The target is glutathione S-transferase U14 from Arabidopsis thaliana: MAQNDTVKLIGCSDDPFSIRPRVALHLKSIKYEYLEEPDDDLGEKSQLLLKSNPIHKKTPVLIHGDLAICESLNIVQYLDEAWPSDPSILPSNAYDRASARFWAQYIDDKCFEAANALTGANNDEERIAATGKLTECLAILEETFQKSSKGLGFFGGETIGYLDIACAALLGPISVIEMFSADKFVREETTPGLIQWAVRFRAHEAVRPYMPTVEEVTELVKQRIEEGFKRNFKSNVSTSEYE

The starting design is a 68-residue minibinder: MWFRIYVLKPPKEEVEKIKKIYSDFNKDLSDKQVMSIIMASESGENFGLPLKIIEDEENVEAIFLKPR

Structure prediction before any mutation:
């Protein structure tokens, strides 16, 4: 089973979920090889990815010896179980574990659903509705932070835990949407805990190497808009994906 | 970066021409709606409304995001 203890992580810098196992691996002090999945904007997926996750064909994938573990939060739970020594990522109490898993699923289901609906809205009514849903889900997540942090810095209390890692995947996408929206979604008036949490989380030694700064994201977005601009009306659509 | 960014930048004259056509059928389209129509026509798929419109002297520029 674990006769070959090599650890590899297939990830993608354009995949918000790939940060989750990177943070977990760092917290556990696990040595691993990071494999950047090549440009999936142009359609071709590597043979290694297709072999390792043939069902969803998506990053991230953890390769532990000859075993492939798929889905970002499933990977985090696997790491916590396979390397059970300190620090633990999930709480030890059964209710707290169940609660952390519930809220992590809430993020992936409701928060990402609202964010995606906002970007793809077909009319103003749909965009207003999606904006309201994103605002609502972040307000609920703020309330959850207040309860679960117990006045400390993270969802897990004094240290980064499972729900902090789950929430990490939202930080990038929300910041990009905010760059193109009239309103901030994470802001002092409605989500004061999440504002302060994001500062602490981004600064943490287990996170900072793997999460670009807001300034780095801003420059990347600006660069990709500039790469796509200069097309006249008769040209095809310009994107980074068509470079 | 977590999203694919698409940019569409037709001349202003084309945007106004399409607005005029629809106005003749009692439909007053916004710039965002016109750009959504042009994007669907150019790409062959629905992108929804753009998140942002930027104008300069000659063109209307629309920015669309699609999740990966």
């Amino acid at each position: 089973m674990a006769q070959n203890d090599t650890v590899k992580l297939i990830g993608c810098s354009d995949d918000p979920f790939s940060i989750r196992p990177r943070v977990a691996l760092h917290l556990k002090s696990i040595k691993y090889e990071y494999l950047e999945e090549p440009d999936d904007d142009l359609g071709e997926k590597s043979q290694l990815l297709l072999k390792s996750n043939p069902i969803h064909k998506k990053t991230p994938v953890l390769i532990h010896g000859d075993l492939a573990i798929c889905e970002s939060l499933n990977i985090v739970q696997y790491l916590d179980e396979a390397w059970p020594s300190d620090p633990s990522i999930l709480p030890s109490n059964a209710y707290d574990r169940a609660s952390a898993r519930f809220w992590a699923q809430y993020i992936d289901d409701k928060c990402f659903e609202a964010a995606n609906a906002l970007t793809g809205a077909n009319n103003d009514e749909e965009r207003i509705a999606a904006t309201g849903k994103l605002t609502e889900c972040l307000a609920i997540l703020e309330e959850t932070f207040q309860k679960s942090s117990k006045g400390l810095g993270f969802f897990g209390g004094e240290t980064i835990g499972y729900l902090d890692i789950a929430c990490a995947a939202l930080l990038g996408p929300i910041s990009v949407i905010e760059m193109f929206s009239a309103d901030k979604f994470v802001r002092e008036e409605t989500t004061p805990g999440l504002i302060q949490w994001a500062v602490r989380f981004r600064a943490h030694e287990a996170v900072r190497p793997y999460m670009p700064t807001v300034e780095e994201v801003t420059e990347l977005v600006k660069q990709r808009i500039e790469e796509g601009f200069k097309r006249n009306f008769k040209s095809n659509v310009s994107t980074s994906e068509y470079e | 970066m977590w999203f694919r960014i698409y940019v569409l930048k037709p001349p202003k004259e084309e945007v106004e021409k399409i607005k005029k056509i629809y106005s003749d059928f009692n439909k007053d389209l916004s710039d965002k709606q016109v750009m959504s129509i042009i994007m669907a026509s150019e790409s062959g798929e629905n992108f929804g409304l753009p998140l942002k419109i930027i104008e300069d002297e000659e063109n209307v520029e629309a920015i669309f995001l699609k999740p990966r």

The site is mostly helical, with a largely nonpolar surface that includes target P173, V176, I177, F180, V221 and I225. The binder lays its N-terminus and strands across this surface, while one of its loops meets the more polar stretch from target A121 to R127. All structures and changes in binding described here are computed, not measured. Each round makes one swap in the current lead, the best binder so far.

## Round 1: position 48

Per the model, G to N at position 48 probably does not alter affinity. The loop glycine only grazes the target, whereas asparagine hydrogen-bonds to the backbone of target T119 and rests against G120. However, binder N46 and L49 lose hold of target N122, and binder L51 leaves target T119, which may cancel the gain. The swap is not kept.

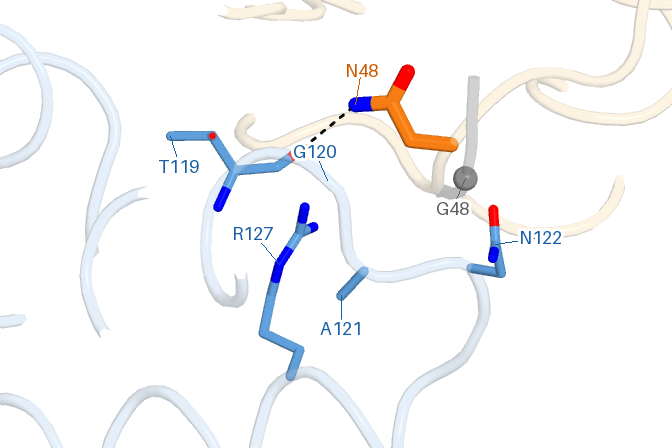
G to N at position 48, with the old residue in gray, the new in orange, and target T119, G120, A121 and N122 in blue. Each close-up shows one of several predicted models, with close polar atoms joined by dashes; the text counts only contacts that most of the models share.

## Round 2: position 6

Engineered into the current lead, Y to R at position 6 is predicted to preserve binding. This first-strand tyrosine has no steady partner, while arginine forms a salt bridge with target D41. Other contacts appear and binder I63 leaves target I225, with no evident net benefit. Tyrosine stays.

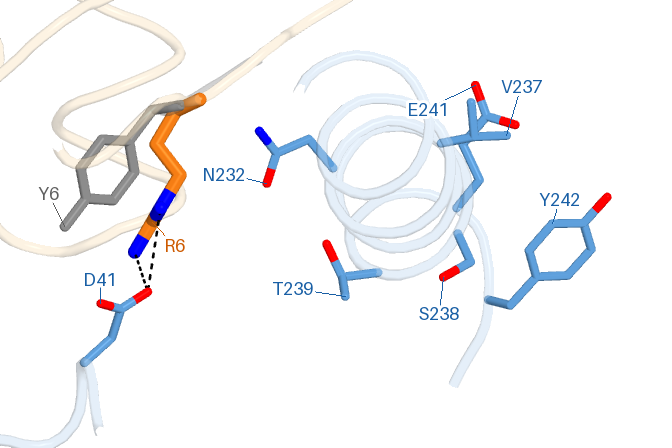
Y to R at position 6, with target D41, N232 and E241.

## Round 3: position 42

As far as modelled binding goes, E to F at position 42 is neutral. The glutamate, on the binder's second helix, just brushes target S235, and phenylalanine lies against target V237. That nonpolar contact apparently adds little, and the current lead stands.

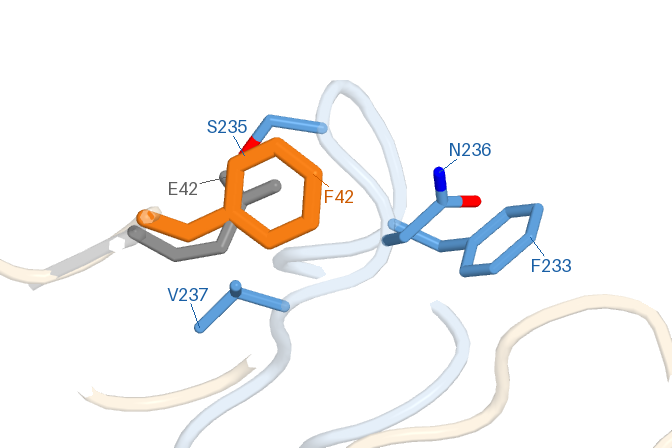
E to F at position 42, with target S235 and V237.

## Round 4: position 68

The model suggests that R to N at position 68 leaves affinity about the same. The binder's last residue trades a salt bridge with target D14 for a hydrogen bond to its backbone. One polar link plausibly substitutes for the other. Arginine is retained.

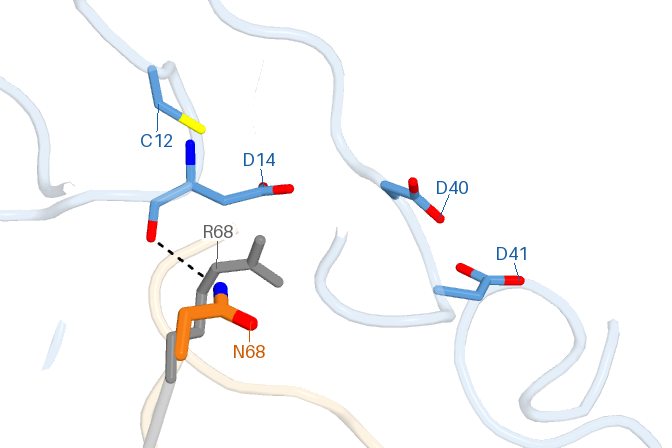
R to N at position 68, with target C12, D14, D40 and D41.

## Round 5: position 2

Built into the current lead, W to L at position 2 loosens predicted binding. Tryptophan spreads from the binder's N-terminal loop over target D14, D15, P16, G172, P173, V176, P212 and V217. Leucine reaches only P16 and P173, suggesting that a smaller aliphatic group cannot replace a broad aromatic face here. The swap is dropped.

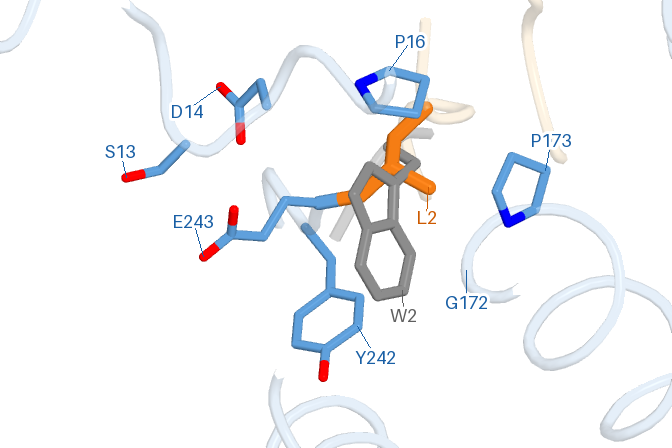
W to L at position 2, with target D14, P16, G172 and P173.

## Round 6: position 50

For computed binding, P to D at position 50 is strongly detrimental. The loop proline hydrogen-bonds to target R127 through its backbone. Aspartate forms a salt bridge with R127 instead, but the hydrogen bonds from binder L49 to target R127 and binder N46 to target N122 disappear. Proline's rigidity may hold a loop shape worth more than the charge pair, and it stays.

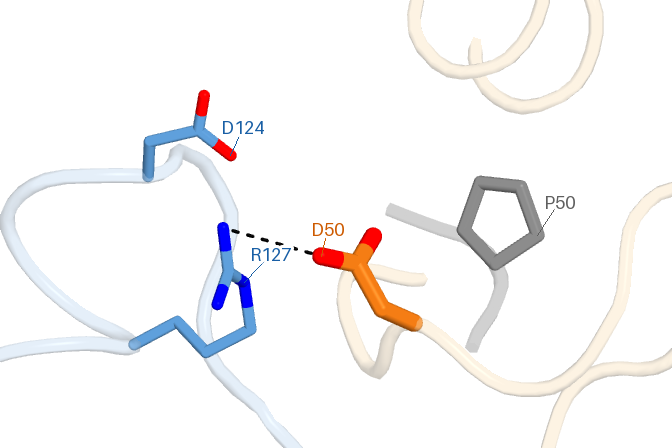
P to D at position 50, with target D124 and R127 and the old binder laid onto the new pose.

## Round 7: position 49

Per the model, L to V at position 49 probably leaves affinity unchanged. Valine loses touch with target D124 but still lies against N122 and N123 and keeps the backbone hydrogen bonds to target A121 and R127. Those bonds presumably do not need the longer side chain. The current lead remains.

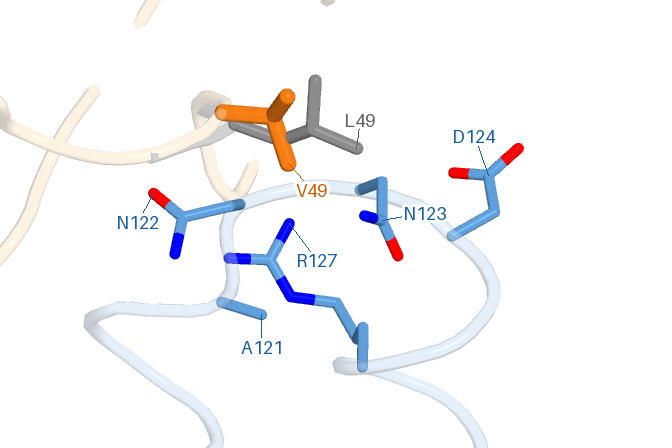
L to V at position 49, with target A121 through D124 and R127.

## Round 8: position 5

Introduced into the current lead, I to T at position 5 is expected to loosen binding. Isoleucine on the first strand sits against target V221, while threonine touches target I225 instead. A smaller side chain bearing a hydroxyl is probably a poorer match for this greasy patch. Isoleucine stays.

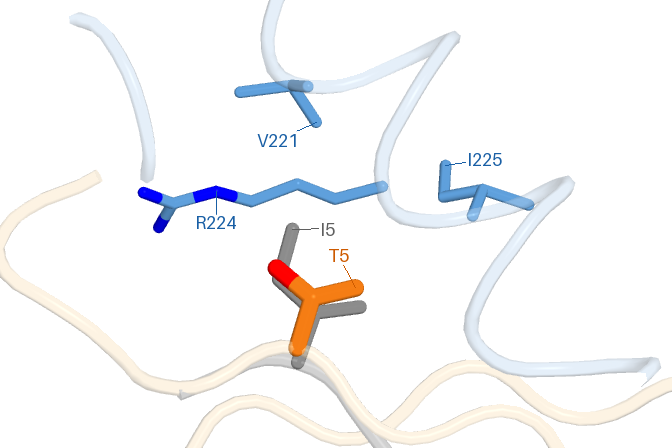
I to T at position 5, with target V221, R224 and I225.

## Round 9: position 11

As far as predicted binding goes, P to M at position 11 is highly detrimental. This first-strand proline has no steady target contact, and the variant cannot be placed reliably on the target, so contacts do not explain the result. Proline may support the binder's own fold, and it is retained.

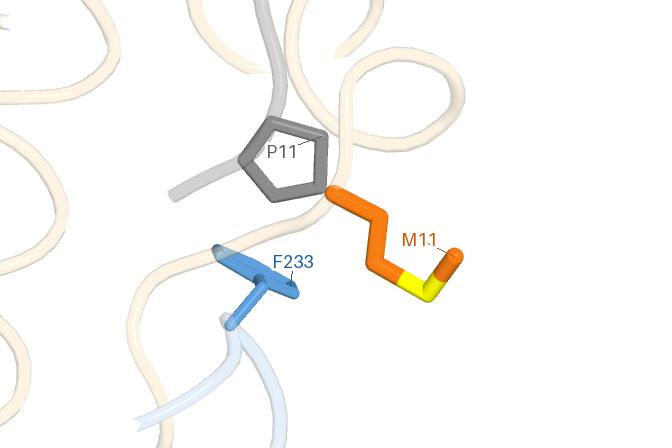
P to M at position 11, with target F233 and the variant laid onto the earlier design's pose.

## Round 10: position 2

According to the model, W to Y at position 2 probably boosts affinity. Tyrosine covers less of the target than tryptophan, but keeps target P16, G172, P173 and V217 and adds a hydrogen bond between its backbone and that of target D14. Binder K9 also meets target F229, though that happens in unhelpful swaps too. The smaller ring may preserve aromatic packing while letting the backbone settle. This variant becomes the current lead.

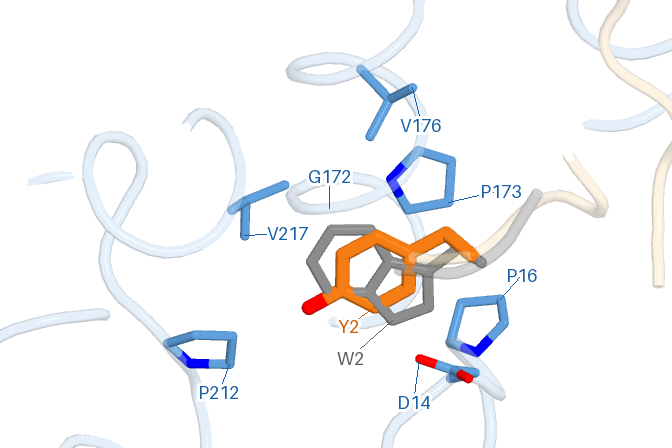
W to Y at position 2, with target D14, P16, G172, P173 and V217.

## Round 11: position 41

Added to the current lead, S to K at position 41 preserves computed binding. Neither residue makes steady contact with the target from the second helix. Elsewhere, binder R4 gains a salt bridge with target D41 and binder R68 loses a hydrogen bond to target D14, perhaps an even trade. The swap is not carried forward.

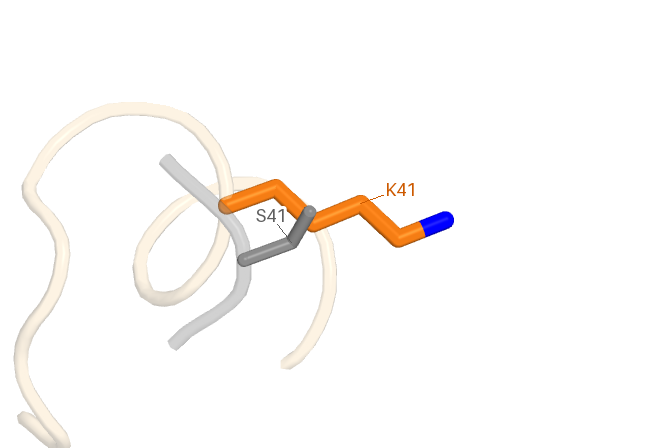
S to K at position 41, with no target residue close enough to draw.

## Round 12: position 49

In terms of modelled binding, L to F at position 49 is detrimental. Phenylalanine keeps leucine's backbone hydrogen bonds and its contact with target N122 and N123, but the binder shifts. Binder E42 pairs with target R231, while binder K9 leaves target F229 and binder R68 loses its hydrogen bond to target D14. Since valine is tolerated here, the ring's bulk may be what disturbs the fit. Leucine stays.

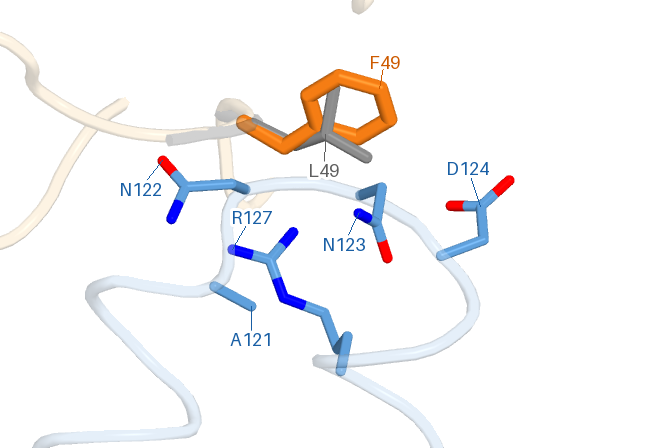
L to F at position 49, with target A121 through D124 and R127.

## Round 13: position 10

Per the model, P to A at position 10 probably raises affinity. The first-strand proline touches target N236, whereas alanine has no steady partner. Farther away, binder Y2 leaves target G172 and V217, settles against target F112 and N116, and hydrogen-bonds to N116. The benefit may therefore be indirect, with a less constrained strand letting the tyrosine reseat. The current lead now carries both Y2 and A10.

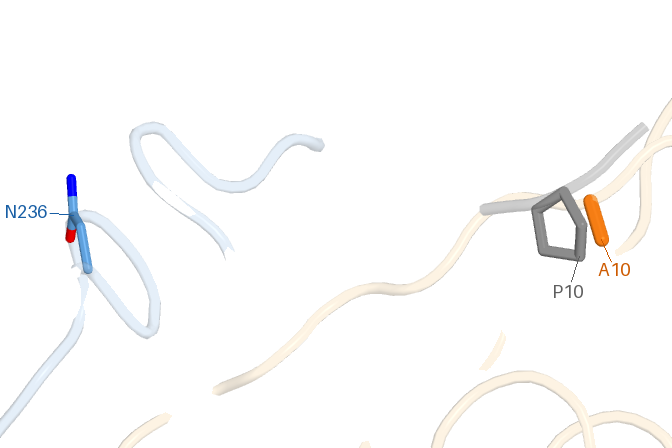
P to A at position 10, with target N236.

## Round 14: position 65

Engineered into the current lead, L to F at position 65 sharply loosens predicted binding. From the third strand, both side chains touch target T119, V176 and F180, so the contacts alone do not explain the loss. The space may suit leucine but be too tight for a rigid ring. The swap is discarded.

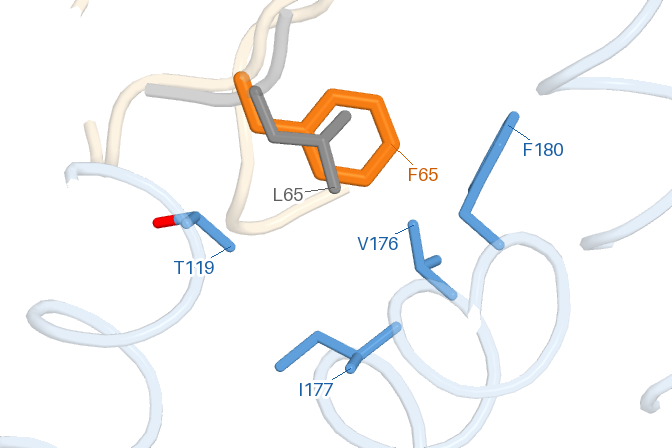
L to F at position 65, with target T119, V176, I177 and F180.

## Round 15: position 37

As far as computed binding goes, I to A at position 37 is neutral. Neither side chain engages the target steadily from this spot on the second helix, which probably explains why trimming it matters little. The current lead is unchanged.

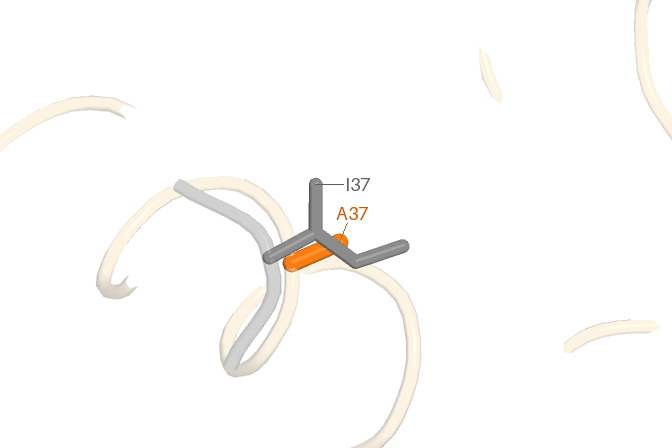
I to A at position 37, with no target residue near enough to show.

## Round 16: position 2

The model indicates that Y to S at position 2 probably lowers affinity greatly. Serine still touches target P16 and P173 but gives up F17, F112 and the hydrogen bond to N116, and binder F3 loses target A115. A hydroxyl evidently does little without the ring that fills the space and extends its reach. Tyrosine stays.

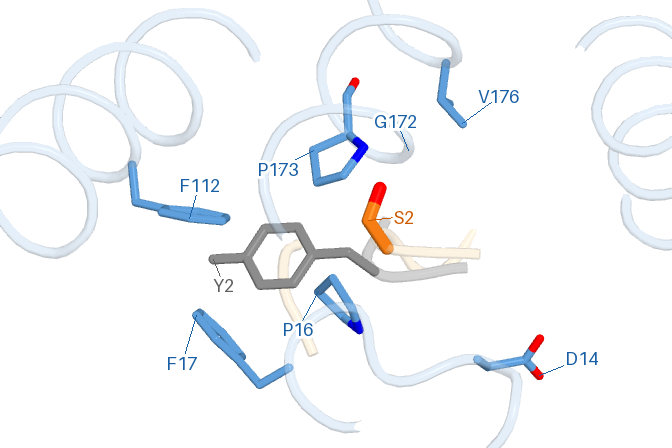
Y to S at position 2, with target P16, F17, F112 and P173.

## What the predictions favor

The best design combines W to Y at position 2 with P to A at position 10, and is predicted to bind far better than the start, with a confidently modelled interface: MYFRIYVLKAPKEEVEKIKKIYSDFNKDLSDKQVMSIIMASESGENFGLPLKIIEDEENVEAIFLKPR

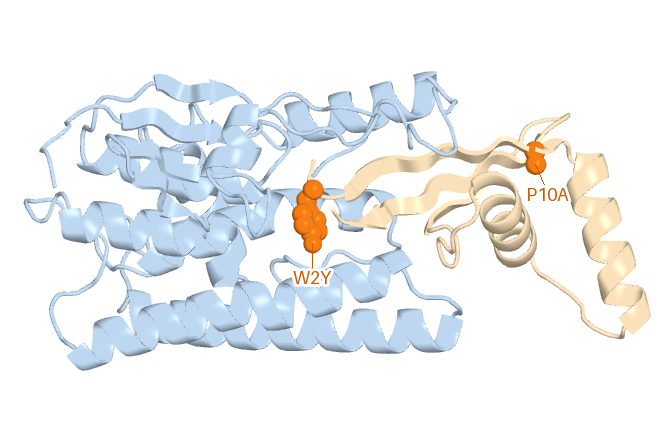
The final complex, with the target pale blue, the binder pale orange and the side chains that differ from the start as orange spheres.

The predictions favor an aromatic residue at binder position 2, with tyrosine the best of those tried. It lies among target P16, F17, F112 and P173 and hydrogen-bonds to N116, an arrangement seen once alanine replaces proline at binder position 10. Nonpolar binder residues F3, I5, V7, L51, I63 and L65 cover the helical surface around target I177, F180, V221 and I225. Among these, isoleucine is preferred to threonine at position 5, and leucine to phenylalanine at position 65.

At target A121 and R127, the modelled grip comes from the binder's backbone, and is best kept with leucine or valine at position 49 and proline at 50. The predictions argue against losing the ring at binder position 2, adding one at 49 or 65, or replacing the prolines at 11 and 50 with methionine and aspartate, respectively. A new salt bridge or hydrogen bond is no guarantee of better predicted binding, so each is best weighed against the contacts it displaces.